# Editing a minibinder against an archaeal monooxygenase

The target was a monooxygenase from Candidatus Bathyarchaeota archaeon.

Target sequence: MRVLQVRFKFKVPRAELEKSILEVAPKFRPGGEVQGLLWKIWLINESESLLSGIYLFKDEASVETYLRGELFSALKKNPTISDLEVKIFEILREPTKITHGPIE

Starting binder sequence: SDEERARSMSKAELEEFLDRLAREVKAEMLAAGSSRALYRILSRAMDHMSSILERAKEANASSPEEADEHRQIYIRVYAKYLLPYAIS

Folding the sequences together gives this model.
Amino acid sequence: MRVLQVRFKFKVPRAELEKSILEVAPKFRPGGEVQGLLWKIWLINESESLLSGIYLFKDEASVETYLRGELFSALKKNPTISDLEVKIFEILREPTKITHGPIE
Amino acid sequence: SDEERARSMSKAELEEFLDRLAREVKAEMLAAGSSRALYRILSRAMDHMSSILERAKEANASSPEEADEHRQIYIRVYAKYLLPYAIS
């Protein structure tokens, strides 16, 4: 299992961004277009104009496929965002289980 | 070419042109037979629209503030038609 963090600043009003997010979110459901994705938490900090996602993938190969995929490629070319940051994490499984992190 | 025409467009003309182009691109994307085809259409359109913007900006923006106004045109048009396909 791997955790992917993606974060960027957005340049459009929150209401417009949320409308678009609701349209795309079904692609991220189990059995959707993002292979190996187990779940995604969508995060916003409006005062800093930041949108972030925390993704649980079944393996590293699934993360790499997503980052090479056309959906993510379109994000990189999106003129309405800036300061795109991408980080991949291994999970510290034992402490995560102790605190009931949803990795099962 | 669209890039040559862009050099002589006012900001109002540029916005109208990009709005029509983005609307047509969205229609083409919705008619695409696969996700791969949809994203190929989008990728080419973003390159094309970005090139049009840069040519108009190079020819007509006389200050950093005016260059930003040109960028805001593209951001508004993009958000109106294309954002759901390129946000994640």
């Amino acid at each position: 299992m791997r955790v992917l963090q993606v974060r960027f600043k957005f340049k459009v009003p929150r209401a417009e961004l949320e409308k678009s997010i609701l349209e795309v979110a079904p692609k991220f459901r189990p059995g959707g277009e993002v292979q190996g994705l187990l779940w995604k938490i969508w995060l916003i900090n409006e005062s800093e104009s930041l949108l972030s996602g925390i993704y649980l993938f079944k393996d590293e190969a699934s993360v790499e496929t997503y980052l090479r995929g056309e959906l993510f490629s379109a994000l990189k070319k999106n003129p309405t965002i800036s300061d795109l940051e991408v980080k991949i994490f291994e999970i510290l499984r034992e402490p995560t289980k102790i605190t009931h992190g949803p990795i099962e | 070419s669209d890039e040559e025409r862009a050099r002589s467009m006012s900001k109002a003309e540029l916005e109208e042109f990009l709005d029509r182009l983005a609307r047509e691109v969205k229609a083409e994307m919705l008619a695409a037979g696969s996700s791969r085809a949809l994203y190929r259409i989008l990728s080419r359109a973003m390159d094309h629209m970005s090139s049009i913007l840069e040519r108009a900006k190079e020819a007509n923006a006389s200050s950093p503030e005016e260059a930003d106004e040109h960028r805001q045109i593209y951001i508004r048009v993009y958000a109106k038609y294309l954002l759901p396909y390129a946000i994640s």

All structures here were computed rather than measured, so every effect on binding should be read as a prediction.

## Round 1: L83T

For this binder, L83T was predicted to hinder binding greatly. In helix 4, both leucine and threonine rested against target S20, and binder I87 gained a contact with target V24. The contacts did not explain the drop, though a β-branched side chain may have suited this helical position poorly. The starting design remained the template, meaning the best design so far.

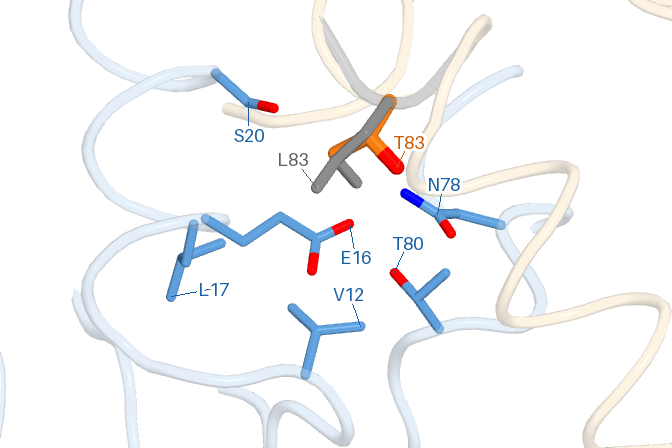
L83T, with the old side chain in gray, the new one in orange, and target V12, E16, L17, S20, N78 and T80 in blue. These views use one predicted model apiece and draw its polar contacts as dashes; a bond that most other predictions lack is treated as absent in the text.

## Round 2: R71D

With R71D, the design ranked above the template in predicted binding. Neither residue at this helix 4 position kept a steady contact with the target, although binder S88 newly reached target L71. The benefit of reversing the charge was presumably indirect, perhaps electrostatic or conformational. R71D was carried forward.

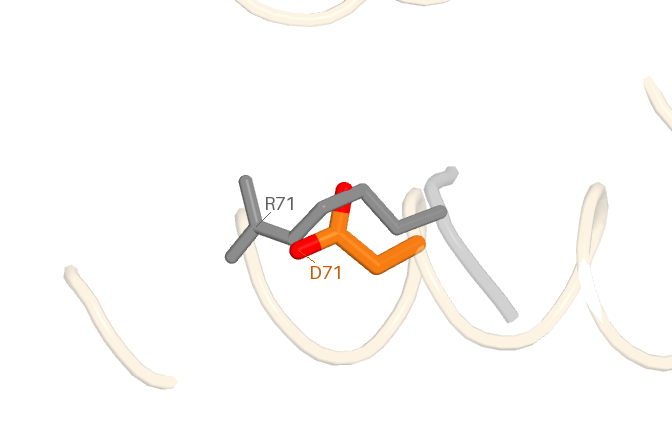
R71D, with no target residue near enough to be drawn.

## Round 3: R36I

The prediction for R36I was no real difference in binding. The helix 3 arginine had only grazed target E70, and isoleucine made no lasting contact. Despite the opposite charges, that pairing apparently contributed little. The template kept R36.

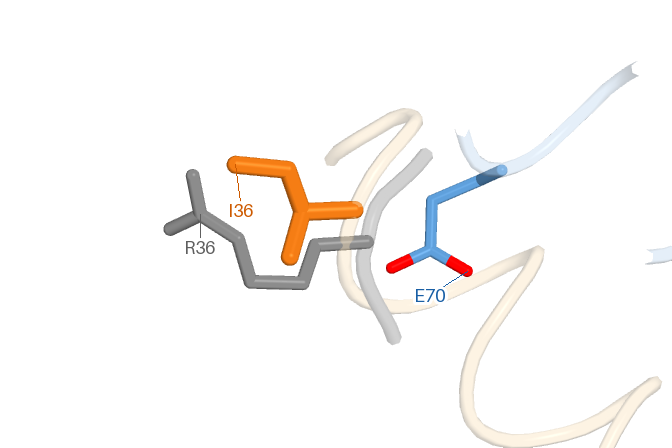
R36I beside target E70.

## Round 4: Y85V

After Y85V, modelled binding deteriorated sharply versus the template. The helix 4 tyrosine had brushed target L71 and A74, whereas valine brushed target V24. Binder I75, P84 and A86 lost their packing against target T80, S20 and A74, respectively, while binder S35 gained a hydrogen bond to target E33. The ring may have positioned its neighbors despite making little contact itself.

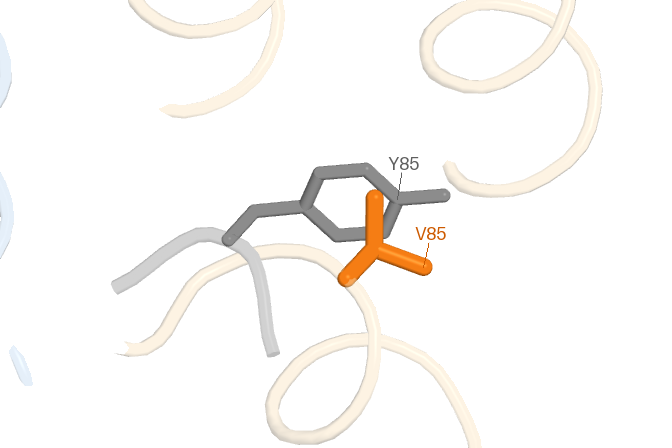
Y85V, with no target residue within drawing range.

## Round 5: P84H

P84H weakened predicted binding relative to the template. Histidine preserved this helix 4 position's packing against target S20 and E23, and added a hydrogen bond to the latter. Although other contacts also formed, binder A86 stopped packing against target N78 and binder S88 left target L71. Proline may have shaped the end of the chain in a way that mattered more than added hydrogen bonding.

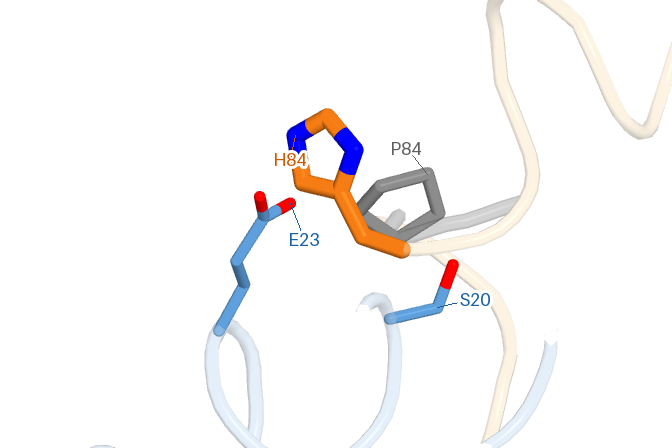
P84H with target S20 and E23.

## Round 6: I87M

For this binder, I87M was predicted to be binding-neutral. In the terminal loop, methionine retained the contacts with target F8 and L17 but lost target S20, while binder L83 picked up target T80. Either hydrophobic side chain seemed able to cover this nonpolar patch. The template kept I87.

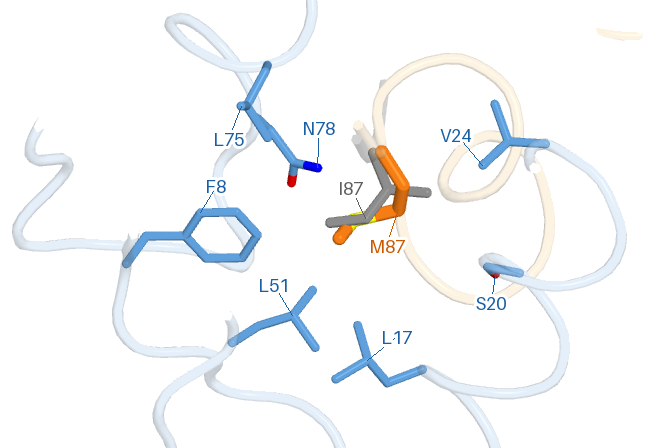
I87M among target residues including F8, L17 and S20.

## Round 7: Y74L

With Y74L, the design was expected to bind better than the template. Both side chains packed from helix 4 against target P79. Elsewhere, binder M46 replaced binder Y78 against target N78, and binder L83 reached target V12. The smaller leucine may have let the helices settle more favorably while still covering the nonpolar proline ring. Y74L joined R71D in the template.

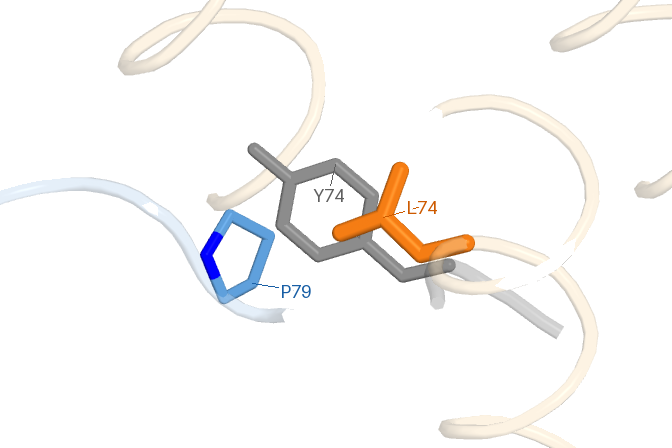
Y74L beside target P79.

## Round 8: S43E

The prediction for S43E was far worse binding. The helix 3 serine had made side-chain and backbone hydrogen bonds with target K77, which glutamate replaced with a salt bridge. Binder M46 lost target N78, and binder L83 lost target V12. The charges were complementary, but the longer side chain probably could not reproduce serine's close fit.

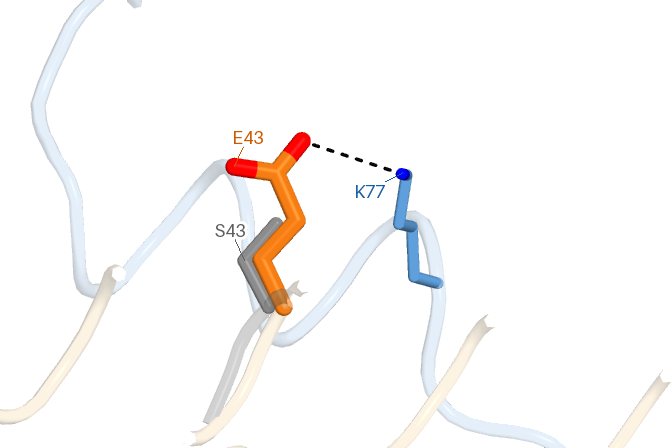
S43E beside target K77.

## Round 9: L42K

After L42K, computed binding fell far below that of the template. Leucine in helix 3 had lightly touched target A74, while lysine had no stable partner on the target. Binder Y39 lost its hydrogen bond to target K27, binder S43 lost its backbone hydrogen bond to target K77, and binder M46 left target A74. New hydrogen bonds from binder S35 did not compensate. A charge here plausibly disturbed hydrophobic packing that supported the helix.

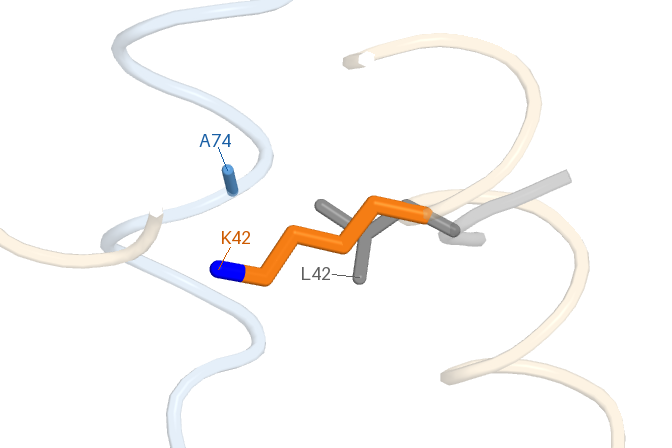
L42K near target A74.

## Round 10: L83I

L83I greatly weakened predicted binding relative to the template. Leucine in helix 4 had by now spanned target V12, L17 and S20, whereas isoleucine met target S20 and T80 and gave up the hydrophobic partners. Together with L83T, this suggested that the site needed leucine's shape and disfavored β-branching, even in an equally hydrophobic residue.

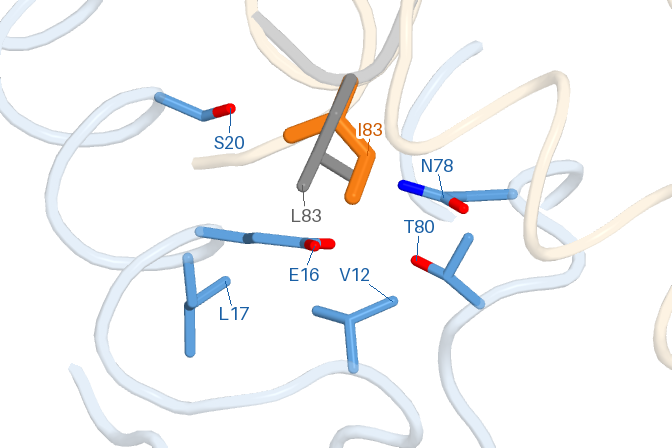
L83I among target residues including V12, L17, S20 and T80.

## Round 11: S88A

For this binder, S88A was predicted to hinder binding severely. The terminal serine had hydrogen-bonded to target Y66 and nestled against target F28 and L71. Alanine kept only the contact with target L71, and binder S43, M46 and L83 also lost contacts. The hydroxyl likely anchored the end of the chain among the target's aromatic residues.

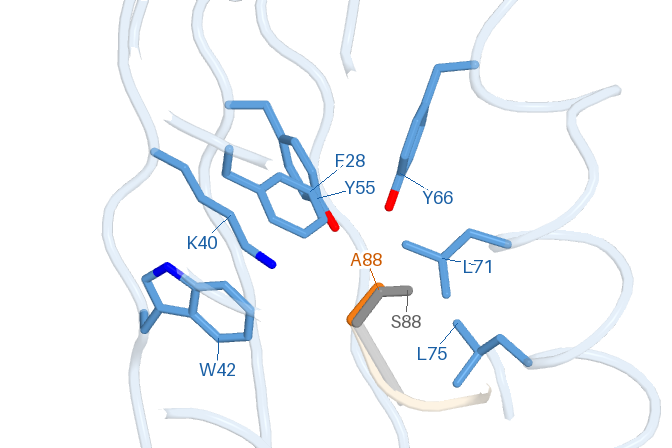
S88A among target residues including F28, Y66 and L71.

## Round 12: M46R

With M46R, the design ranked below the template in predicted binding. Methionine in helix 3 had lain across target A74, K77 and N78. Arginine touched only target K77, bringing like charges together. That lysine also lost its hydrogen bonds with binder S43 and its salt bridge with binder D47, suggesting that repulsion had disrupted the surrounding polar network.

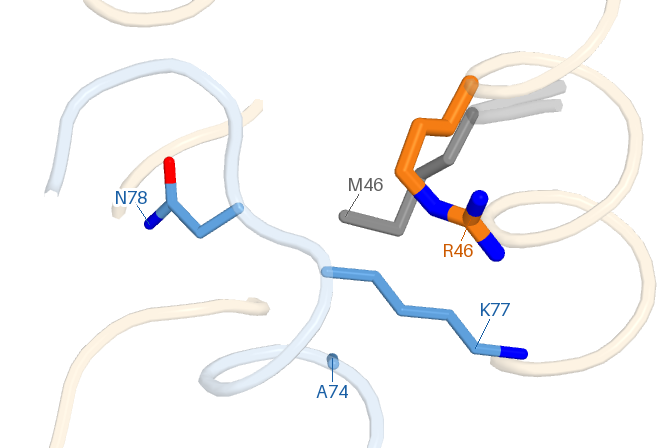
M46R with target A74, K77 and N78.

## Round 13: Y78W

The prediction for Y78W was worse binding. Tryptophan in helix 4 covered target P79 and T80 as tyrosine had, but binder M46 slipped off target N78 and binder L83 off target V12. The larger ring found no new partner and may have nudged the binder out of position.

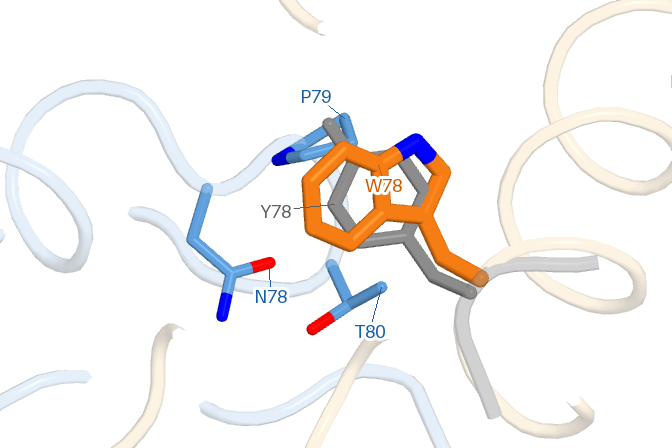
Y78W with target N78, P79 and T80.

## Round 14: A86T

After A86T, modelled binding held about steady versus the template. At the end of helix 4, threonine kept alanine's packing against target A74 and N78 and its backbone hydrogen bond to the latter. It added a further hydrogen bond to target N78, but binder S88 lost its bond to target Y66, and binder M46 and L83 lost some packing. Gains and losses may have cancelled. The template kept A86.

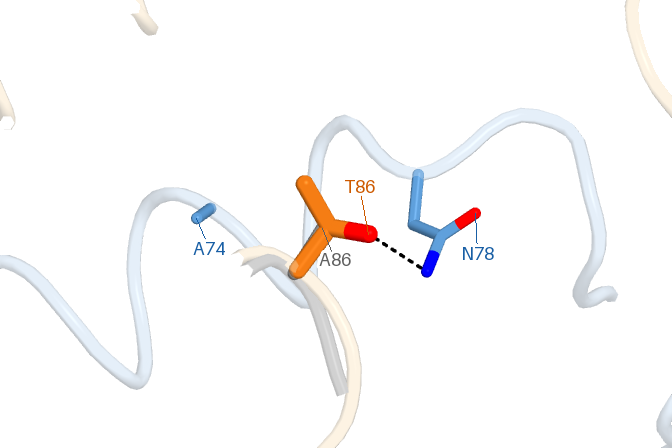
A86T with target A74 and N78.

## Round 15: I75P

I75P left predicted binding far weaker than the template's. Isoleucine had contacted target K11, V12 and T80, whereas proline reached target P79 and T80. Binder Y39 also lost its hydrogen bond to target K27. Proline lacks the backbone NH used in helical hydrogen bonding, so it may have distorted helix 4 as well as shortening the side chain's reach.

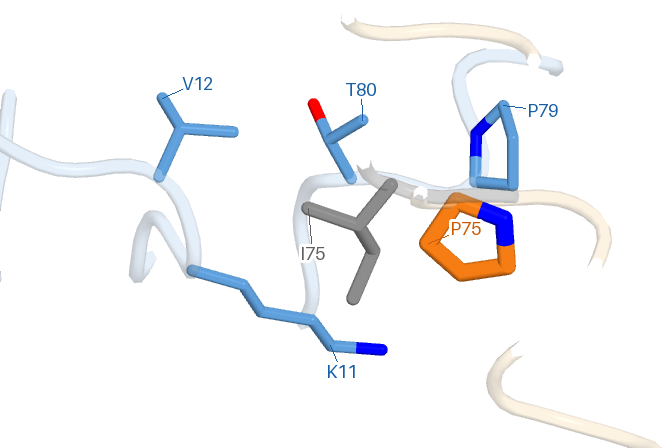
I75P with target K11, V12, P79 and T80.

## Round 16: A86W

For this binder, A86W was predicted to hinder binding greatly. Tryptophan reached from helix 4 to the hydrophobic target residues F8, L17, I21 and L51, but gave up alanine's contacts with target A74 and N78, including the backbone hydrogen bond. Binder M46 also left target A74 and K77. Since threonine had been tolerated, the likely problem was bulk that forced a different fit.

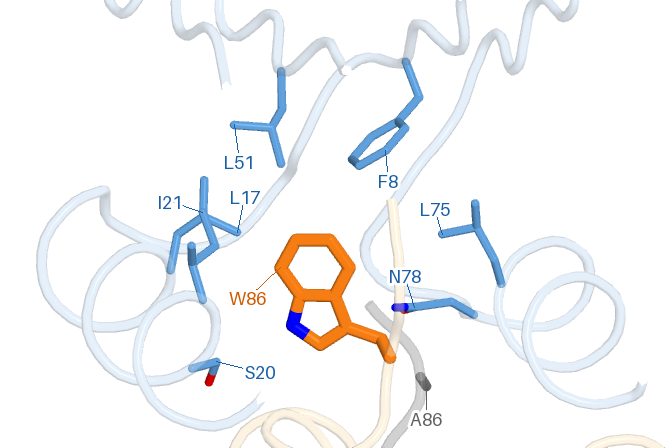
A86W among target residues including F8, L17, I21, L51 and N78.

## Round 17: S43A

With S43A, the design ranked far below the template in predicted binding. Alanine in helix 3 merely skimmed target K77, without serine's hydrogen bonds, and binder M46 moved from target A74, K77 and N78 to target P79. Taken with S43E, this implied that the position needed a side chain both small and able to hydrogen-bond.

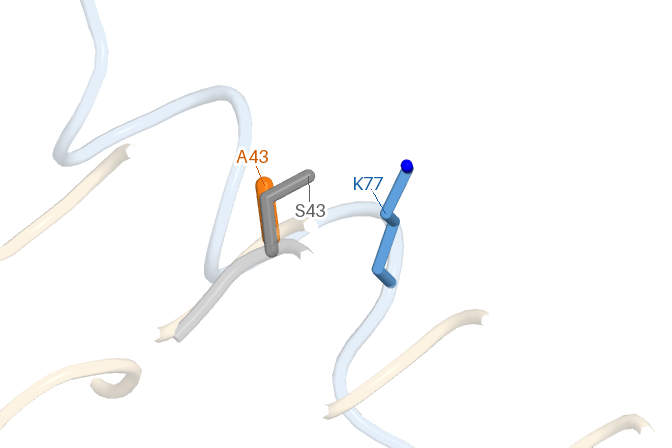
S43A beside target K77.

## The resulting design

The best design was the template from round 7, carrying R71D and Y74L. It was predicted to bind far better than the starting design, and its interface was modelled with confidence.

Final binder sequence: SDEERARSMSKAELEEFLDRLAREVKAEMLAAGSSRALYRILSRAMDHMSSILERAKEANASSPEEADEHDQILIRVYAKYLLPYAIS

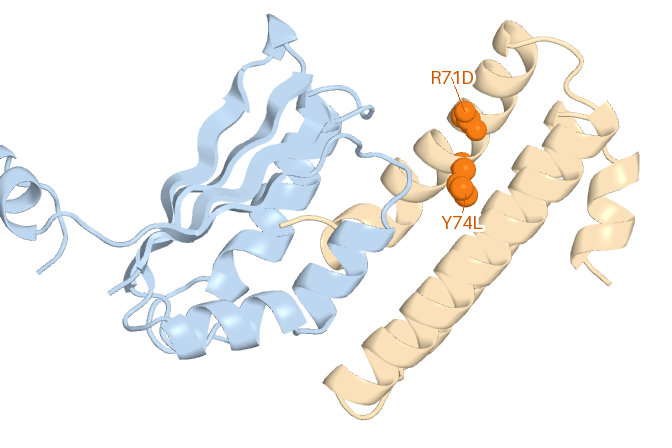
The whole final complex, with the target in pale blue, the binder in pale orange, and the side chains changed by R71D and Y74L as orange spheres.

## What this target wanted from a binder

On helix 3, the predictions favored a close fit around target K77: a small hydrogen-bonding serine at binder position 43, an uncharged methionine at 46, and a preserved salt bridge from binder D47. Binder Y39 linked target K27 to target E70, L71 and A74, although neither it nor binder D47 was edited.

On helix 4 and the terminal loop, the predictions favored nonpolar side chains of the right size and shape. Binder L74, I75 and Y78 together covered target P79 and T80, binder L83 reached target V12 and L17, and either isoleucine or methionine at binder position 87 met target F8 and L17. The binder also did best with proline at 84, a small residue at 86 against target N78, and a hydroxyl at 88 for target Y66. Away from the contacts, aspartate was preferred to arginine at binder position 71.

The predictions argued against positive charge at binder positions 42 and 46, β-branching at 83, proline at 75, and tryptophan at 78 or 86. They also favored keeping binder L42 and Y85, even though both hardly touched the target. A new hydrogen bond or salt bridge was no guarantee of better predicted binding when the surrounding packing was lost.